# Antibody variants against a CENP-V/GFA domain-containing protein

The target is a CENP-V/GFA domain-containing protein: MSEAPATEHGQCLCGAVGFTATLGAREFGVCHCSMCRRWSGGAFMAVECTDIAFENEQRLGVYSSSKWGERCFCKNCGSTLVWRSKDGKHFAVSLQAFDKPSSFTFVQQIFTDEKPSSYSFAQTTQNMTGPEFIAMITSAEH

The starting antibody Fv, with heavy (HC) and light (LC) chains each numbered sequentially: VH: QVQLVQSGAEVKKPGSSVKVSCKASGGTFGNDENHWVRQAPGQGLEWIGRIVFGYGETNYNQKFKGRATITADKSTSTAYMELSSLRSEDTAVYYCARDIYSGKTYSTYWGQGTLVTVSS VL: QIQLTQSPSSLSASVGDRVTITCSASSSVFFLYWYQQKPGKAPKAWIYYTNKLQSGVPSRFSGSGSGTDYTLTISSLQPEDFATYYCQQDKFNIETFGGGTKVEIK

All structures and binding outcomes described here are computed predictions, not measurements.

## Round 1: HC Tyr101→Thr

With HC Tyr101→Thr in CDR-H3, computed binding holds roughly steady, and the starting design remains the baseline. The tyrosine lies against target Lys86 and hydrogen-bonds to it, whereas threonine keeps the packing alone. Neither the ring nor that bond appears essential.

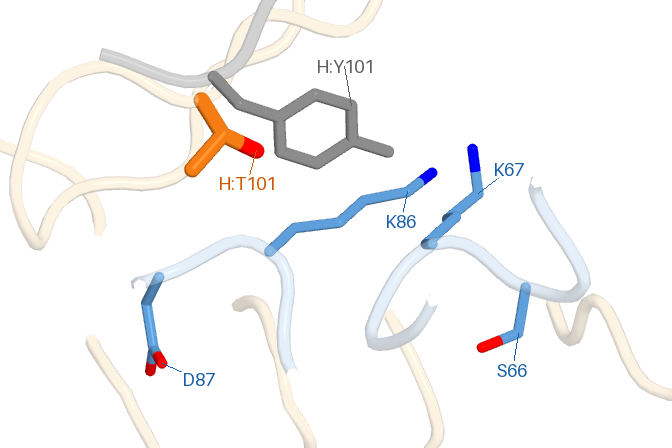
HC Tyr101→Thr, with the old side chain in gray, the new one in orange, and target Ser66, Lys67, Lys86 and Asp87 in blue. Dashes in these pictures mark polar contacts in a single prediction; some don't hold up in repeat predictions, and the text doesn't count them.

## Round 2: HC Tyr101→Arg, LC Ser28→Met and LC Phe30→Leu

When HC Tyr101→Arg joins the CDR-L1 mutations LC Ser28→Met and LC Phe30→Leu, computed binding goes down, so none is kept. The arginine stays against target Lys86 and bonds to its backbone, while the methionine settles onto target Pro131, which serine only grazed.

LC Leu30 retains target Phe111 and reaches Ile134, but gives up the phenylalanine's contacts with Cys33 and Met35. LC Lys91 also loses its salt bridge to target Glu114, and LC Phe92 leaves target Ser34. Poorer coverage of this patch may explain the decline, though no mutation is tested alone.

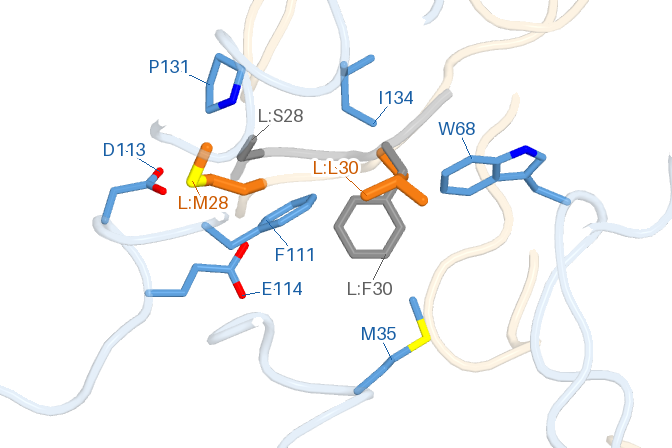
LC Phe30→Leu and LC Ser28→Met with target Met35, Phe111, Glu114, Pro131 and Ile134.

## Round 3: HC Glu33→Arg, HC Glu57→Asp and LC Phe92→Ile

Together, HC Glu33→Arg, HC Glu57→Asp and LC Phe92→Ile send computed binding down, and the baseline stands. In CDR-H1, HC Glu33 hydrogen-bonds to target Ser64 and forms a salt bridge with Lys86. Arginine bonds to the Ser64 backbone but puts a positive charge beside that lysine, a plausible penalty.

HC Asp57 adds a hydrogen bond to target Tyr63, while LC Ile92 scarcely reaches target Ser34 and Met35, where phenylalanine rested. Bonds from HC Arg50 to the target Ser64 backbone and from HC Tyr101 to target Lys86 also disappear, so the cost may be shared.

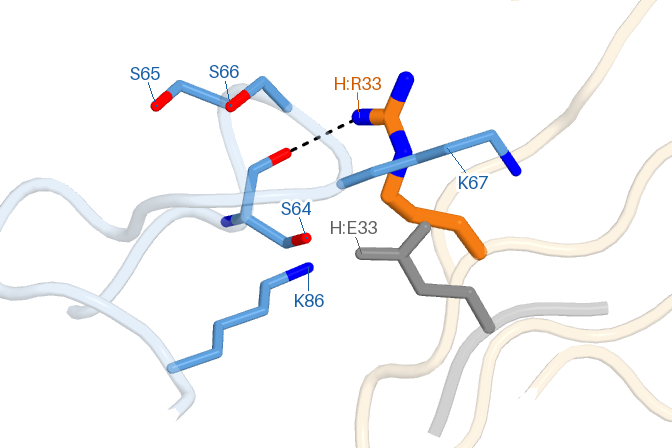
HC Glu33→Arg with target Ser64, Ser65, Ser66, Lys67 and Lys86.

## Round 4: HC Tyr101→Glu

After HC Tyr101→Glu, computed binding goes down sharply, and the mutation is dropped. No reliable bound arrangement emerges, so there are no new contacts to compare with the tyrosine's hold on target Lys86.

Since threonine is tolerated, losing the ring is an unlikely cause. HC Glu33 and HC Asp99 already pair with target Lys86 and Lys67, respectively, and another carboxylate may repel those acids or shed water without adequate compensation.

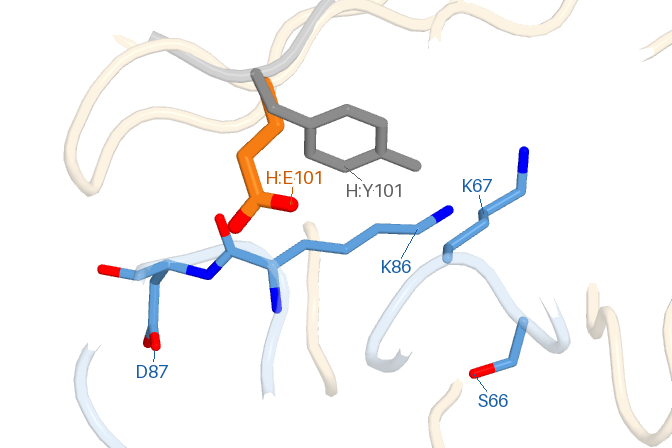
HC Tyr101→Glu, overlaid on the baseline pose, with target Ser66, Lys67, Lys86 and Asp87.

## Round 5: HC Glu57→Ser

HC Glu57→Ser in CDR-H2 leaves computed binding about level and is not adopted. Glutamate rests against target Tyr63, whereas the shorter serine finds no lasting partner. Elsewhere, LC Phe31 loses touch with target Thr138. The glutamate seems to contribute little on balance.

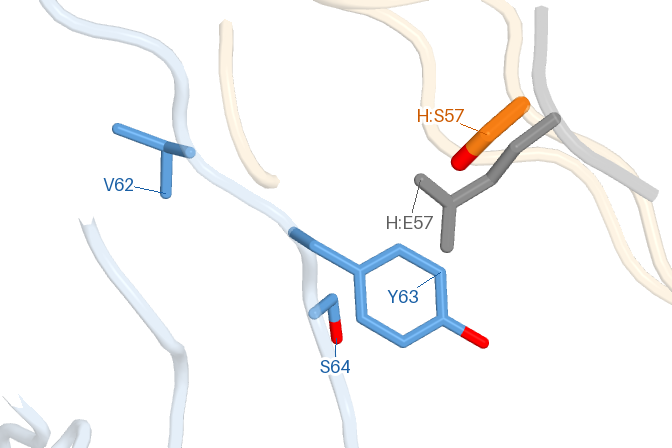
HC Glu57→Ser beside target Val62, Tyr63 and Ser64.

## Round 6: HC Arg50→Ser

HC Arg50→Ser, also in CDR-H2, drives computed binding far down and is set aside. Arginine hydrogen-bonds to both the backbone and side chain of target Ser64, but the serine variant cannot be placed on the target with confidence. So small a residue may lack the reach for those bonds, the bulk to support neighbouring side chains, or both.

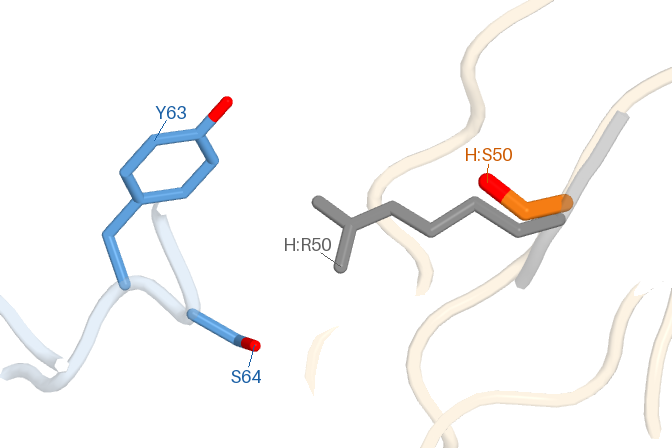
HC Arg50→Ser, superimposed on the baseline pose, with target Tyr63 and Ser64.

## Round 7: HC Tyr101→Glu, HC Lys104→Gln and LC Tyr33→Trp

With HC Tyr101→Glu, HC Lys104→Gln and LC Tyr33→Trp combined, computed binding goes down steeply, leaving the baseline in place. The original residues lie against target Lys86, Lys89 and Lys67, respectively, while the variant yields no trustworthy complex. HC Tyr101→Glu causes a large fall by itself, so little can be inferred about its companions.

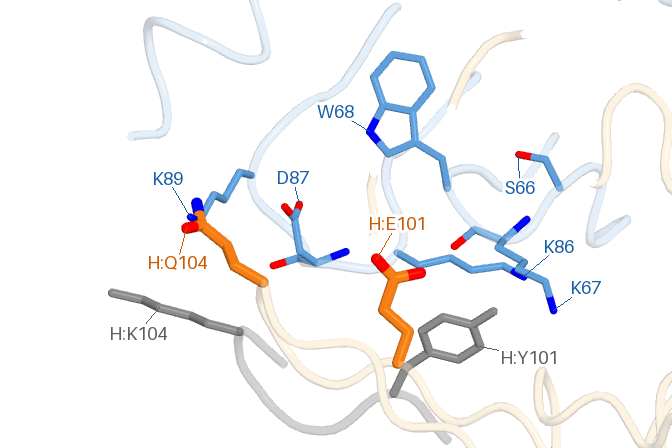
HC Tyr101→Glu and HC Lys104→Gln, overlaid on the baseline pose, with target Lys67, Lys86, Asp87 and Lys89.

## Round 8: HC Glu57→Gln

On making HC Glu57→Gln, computed binding goes up, and this variant becomes the baseline. Glutamine preserves the contact with target Tyr63, extends it to Ser64 and hydrogen-bonds to the Ser64 backbone. Meanwhile HC Lys104 meets target Asp87, and HC Tyr101 loses its bond to target Lys86.

Serine also removes the charge at HC position 57, without benefit. The gain therefore probably comes from glutamine's reach and its amide, which can donate hydrogen bonds as well as accept them.

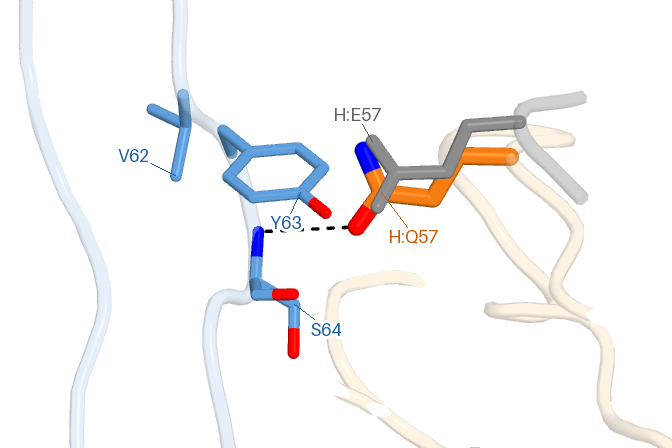
HC Glu57→Gln beside target Val62, Tyr63 and Ser64.

## Round 9: HC Tyr55→Asn

HC Tyr55→Asn in CDR-H2 takes computed binding up and is carried forward. The tyrosine leans on target Val62, whereas asparagine hydrogen-bonds to that residue's backbone. Val62 belongs to a strand, whose available backbone groups may suit a small amide better than a ring. Elsewhere, framework residue LC Ser66 gains contact with target Pro131, and HC Lys104 parts from target Asp87.

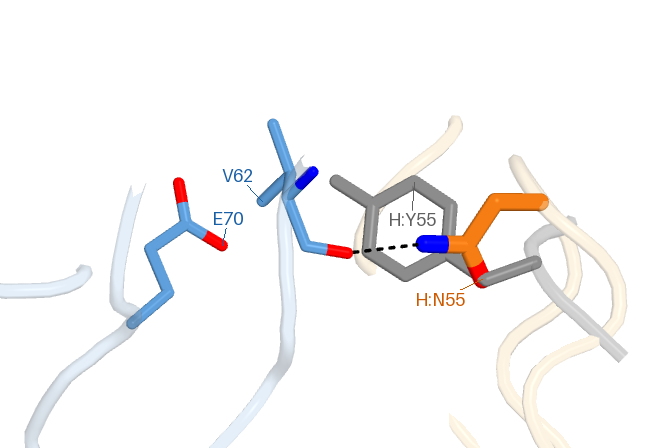
HC Tyr55→Asn with target Val62 and Glu70.

## Round 10: LC Asn51→Thr

LC Asn51→Thr in CDR-L2 makes little difference to computed binding, and the baseline keeps asparagine. That residue touches and hydrogen-bonds to target His142, while threonine makes no persistent contact. LC Lys52 also ends up near the like-charged target Lys89. His142 ends the target chain shown and may be too mobile to offer much anchorage.

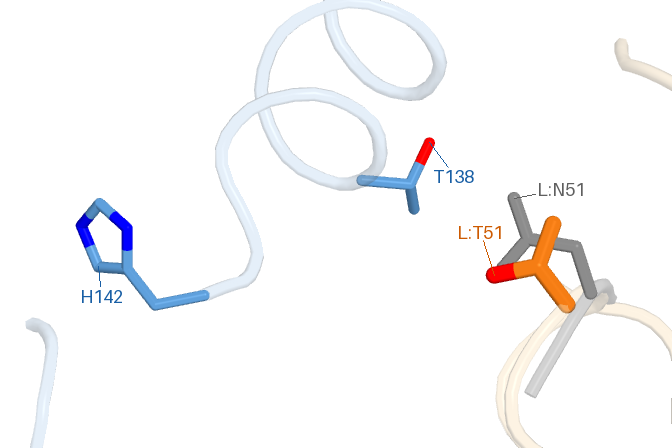
LC Asn51→Thr with target Thr138 and His142.

## Round 11: LC Lys52→Asn, LC Phe92→Tyr and LC Asn93→Gly

With LC Lys52→Asn, LC Phe92→Tyr and LC Asn93→Gly, computed binding goes up, and all three enter the baseline. LC Asn52 forfeits the lysine's salt bridge to target Glu141 without a steady replacement. In CDR-L3, LC Tyr92 stays against target Met35 and adds a hydrogen bond to Ser34. LC Gly93 trades asparagine's bonds to target Tyr63 and the Ser64 backbone for a backbone-to-backbone bond with Ser65.

The added hydroxyl and glycine's flexibility may improve the loop's fit, but the individual contributions cannot be separated.

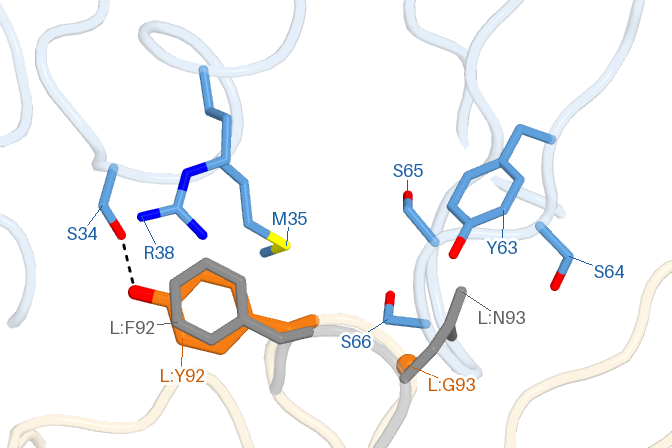
LC Phe92→Tyr and LC Asn93→Gly with target Ser34, Met35, Tyr63, Ser64 and Ser65.

## Round 12: HC Arg50→Leu, LC Phe30→Tyr and LC Lys91→Arg

HC Arg50→Leu, LC Phe30→Tyr and LC Lys91→Arg leave computed binding essentially unchanged and are not retained. Leucine loses the bonds to target Ser64 but removes a positive charge near Lys86. LC Tyr30 keeps the ring's contacts, adds target Ile134 and hydrogen-bonds to Glu114. LC Arg91 exchanges packing against target Met35 for a bond to Ser34 and a salt bridge with Glu114, while LC Phe31 gains target Thr138.

These gains may offset a heavy-chain loss, or leucine may supply bulk that serine lacked. In this setting, HC Arg50 is replaceable.

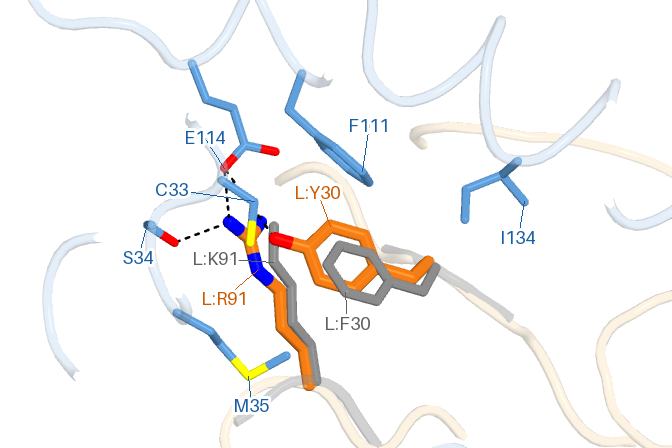
LC Phe30→Tyr and LC Lys91→Arg with target Cys33, Ser34, Met35, Phe111, Glu114 and Ile134.

## Round 13: LC Phe31→Val, LC Tyr49→Asn and LC Gln88→Ile

Following LC Phe31→Val, LC Tyr49→Asn and LC Gln88→Ile, computed binding goes down, so the baseline stays. LC Phe31 covers target Trp68 and Ile134, but valine merely brushes Ile134. LC Tyr49 lies against target Lys67 and Trp68 and bonds to the Lys67 backbone, all of which asparagine loses. LC Ile88 gives up only a marginal contact with target Lys67. Removing the aromatic cover around target Trp68 is a likely cause, although no single mutation can be blamed.

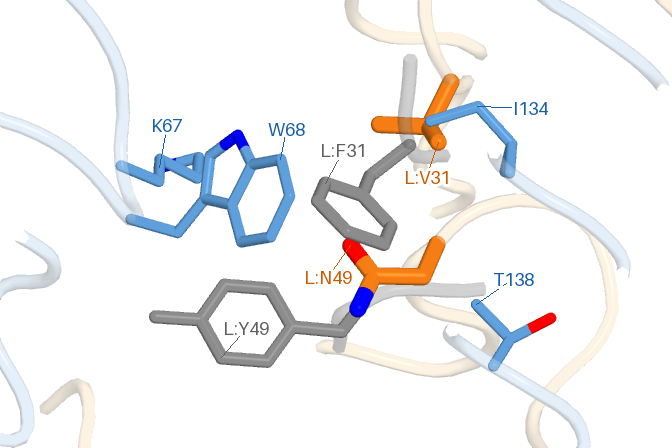
LC Tyr49→Asn and LC Phe31→Val with target Lys67, Trp68, Ile134 and Thr138.

## Round 14: HC Arg50→Tyr, HC Tyr106→Arg and LC Gly93→Asp

HC Arg50→Tyr, HC Tyr106→Arg and LC Gly93→Asp bring computed binding down by a wide margin and are discarded. The baseline residues engage target Ser64, Lys67 and Ser65, respectively. The variant's placement is too uncertain for contacts to explain the result. Arginine might repel target Lys67, and the other substitutions might crowd the adjoining backbone.

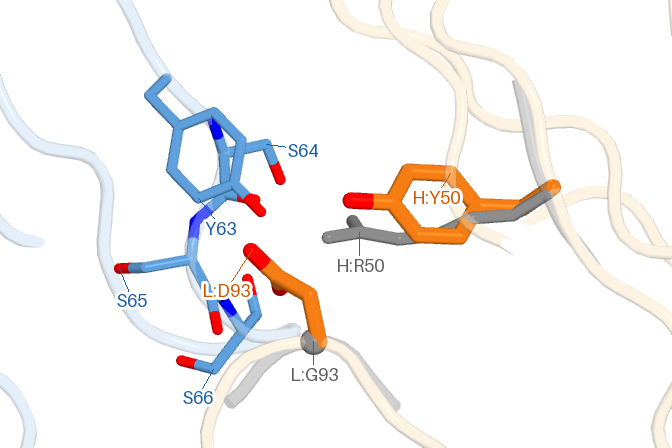
HC Arg50→Tyr and LC Gly93→Asp, overlaid on the baseline pose, with target Tyr63, Ser64, Ser65 and Ser66.

## The resulting design

The best design overall comes from round 11 and carries HC Tyr55→Asn, HC Glu57→Gln, LC Lys52→Asn, LC Phe92→Tyr and LC Asn93→Gly. Its computed binding is far above that of the start, and its interface is predicted with confidence.

Its sequence: VH: QVQLVQSGAEVKKPGSSVKVSCKASGGTFGNDENHWVRQAPGQGLEWIGRIVFGNGQTNYNQKFKGRATITADKSTSTAYMELSSLRSEDTAVYYCARDIYSGKTYSTYWGQGTLVTVSS VL: QIQLTQSPSSLSASVGDRVTITCSASSSVFFLYWYQQKPGKAPKAWIYYTNNLQSGVPSRFSGSGSGTDYTLTISSLQPEDFATYYCQQDKYGIETFGGGTKVEIK

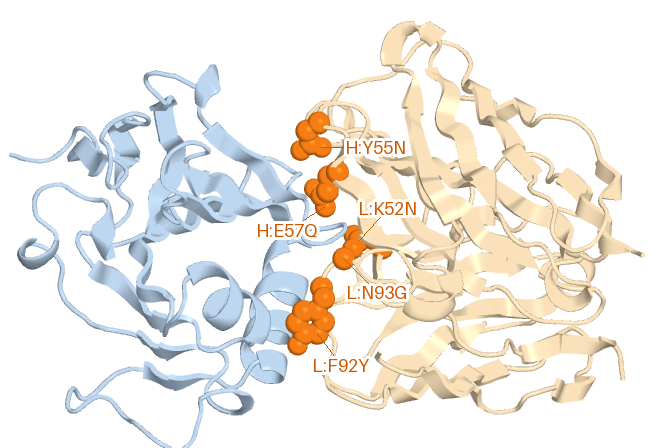
The whole final complex, with the target in pale blue, the binder in pale orange and side chains that differ from the start as orange spheres.

## What the target wants from a binder

Along target Val62 to Ser65, the predictions favor hydrogen bonds to the backbone. These come from amides at HC 55 and 57, arginine at HC 50 and, as part of a combined change, glycine at LC 93.

Around the target's lysines, they favor keeping the established acids: HC Glu33 for Lys86, and HC Asp99 and LC Glu95 for Lys67, although the latter pair is never varied. The preferred models also surround target Lys67 with tyrosines at HC 106, LC 33 and LC 49. Rings at LC 30, 31 and 92 cover the hydrophobic surface offered by target Met35, Trp68, Phe111 and Ile134.

The predictions argue most directly against glutamate at HC 101 and serine at HC 50. On the weaker evidence of combined mutations, they also disfavor arginine at HC 33 or 106, near the target's lysines, and smaller side chains in place of the rings at LC 30, 31, 49 and 92.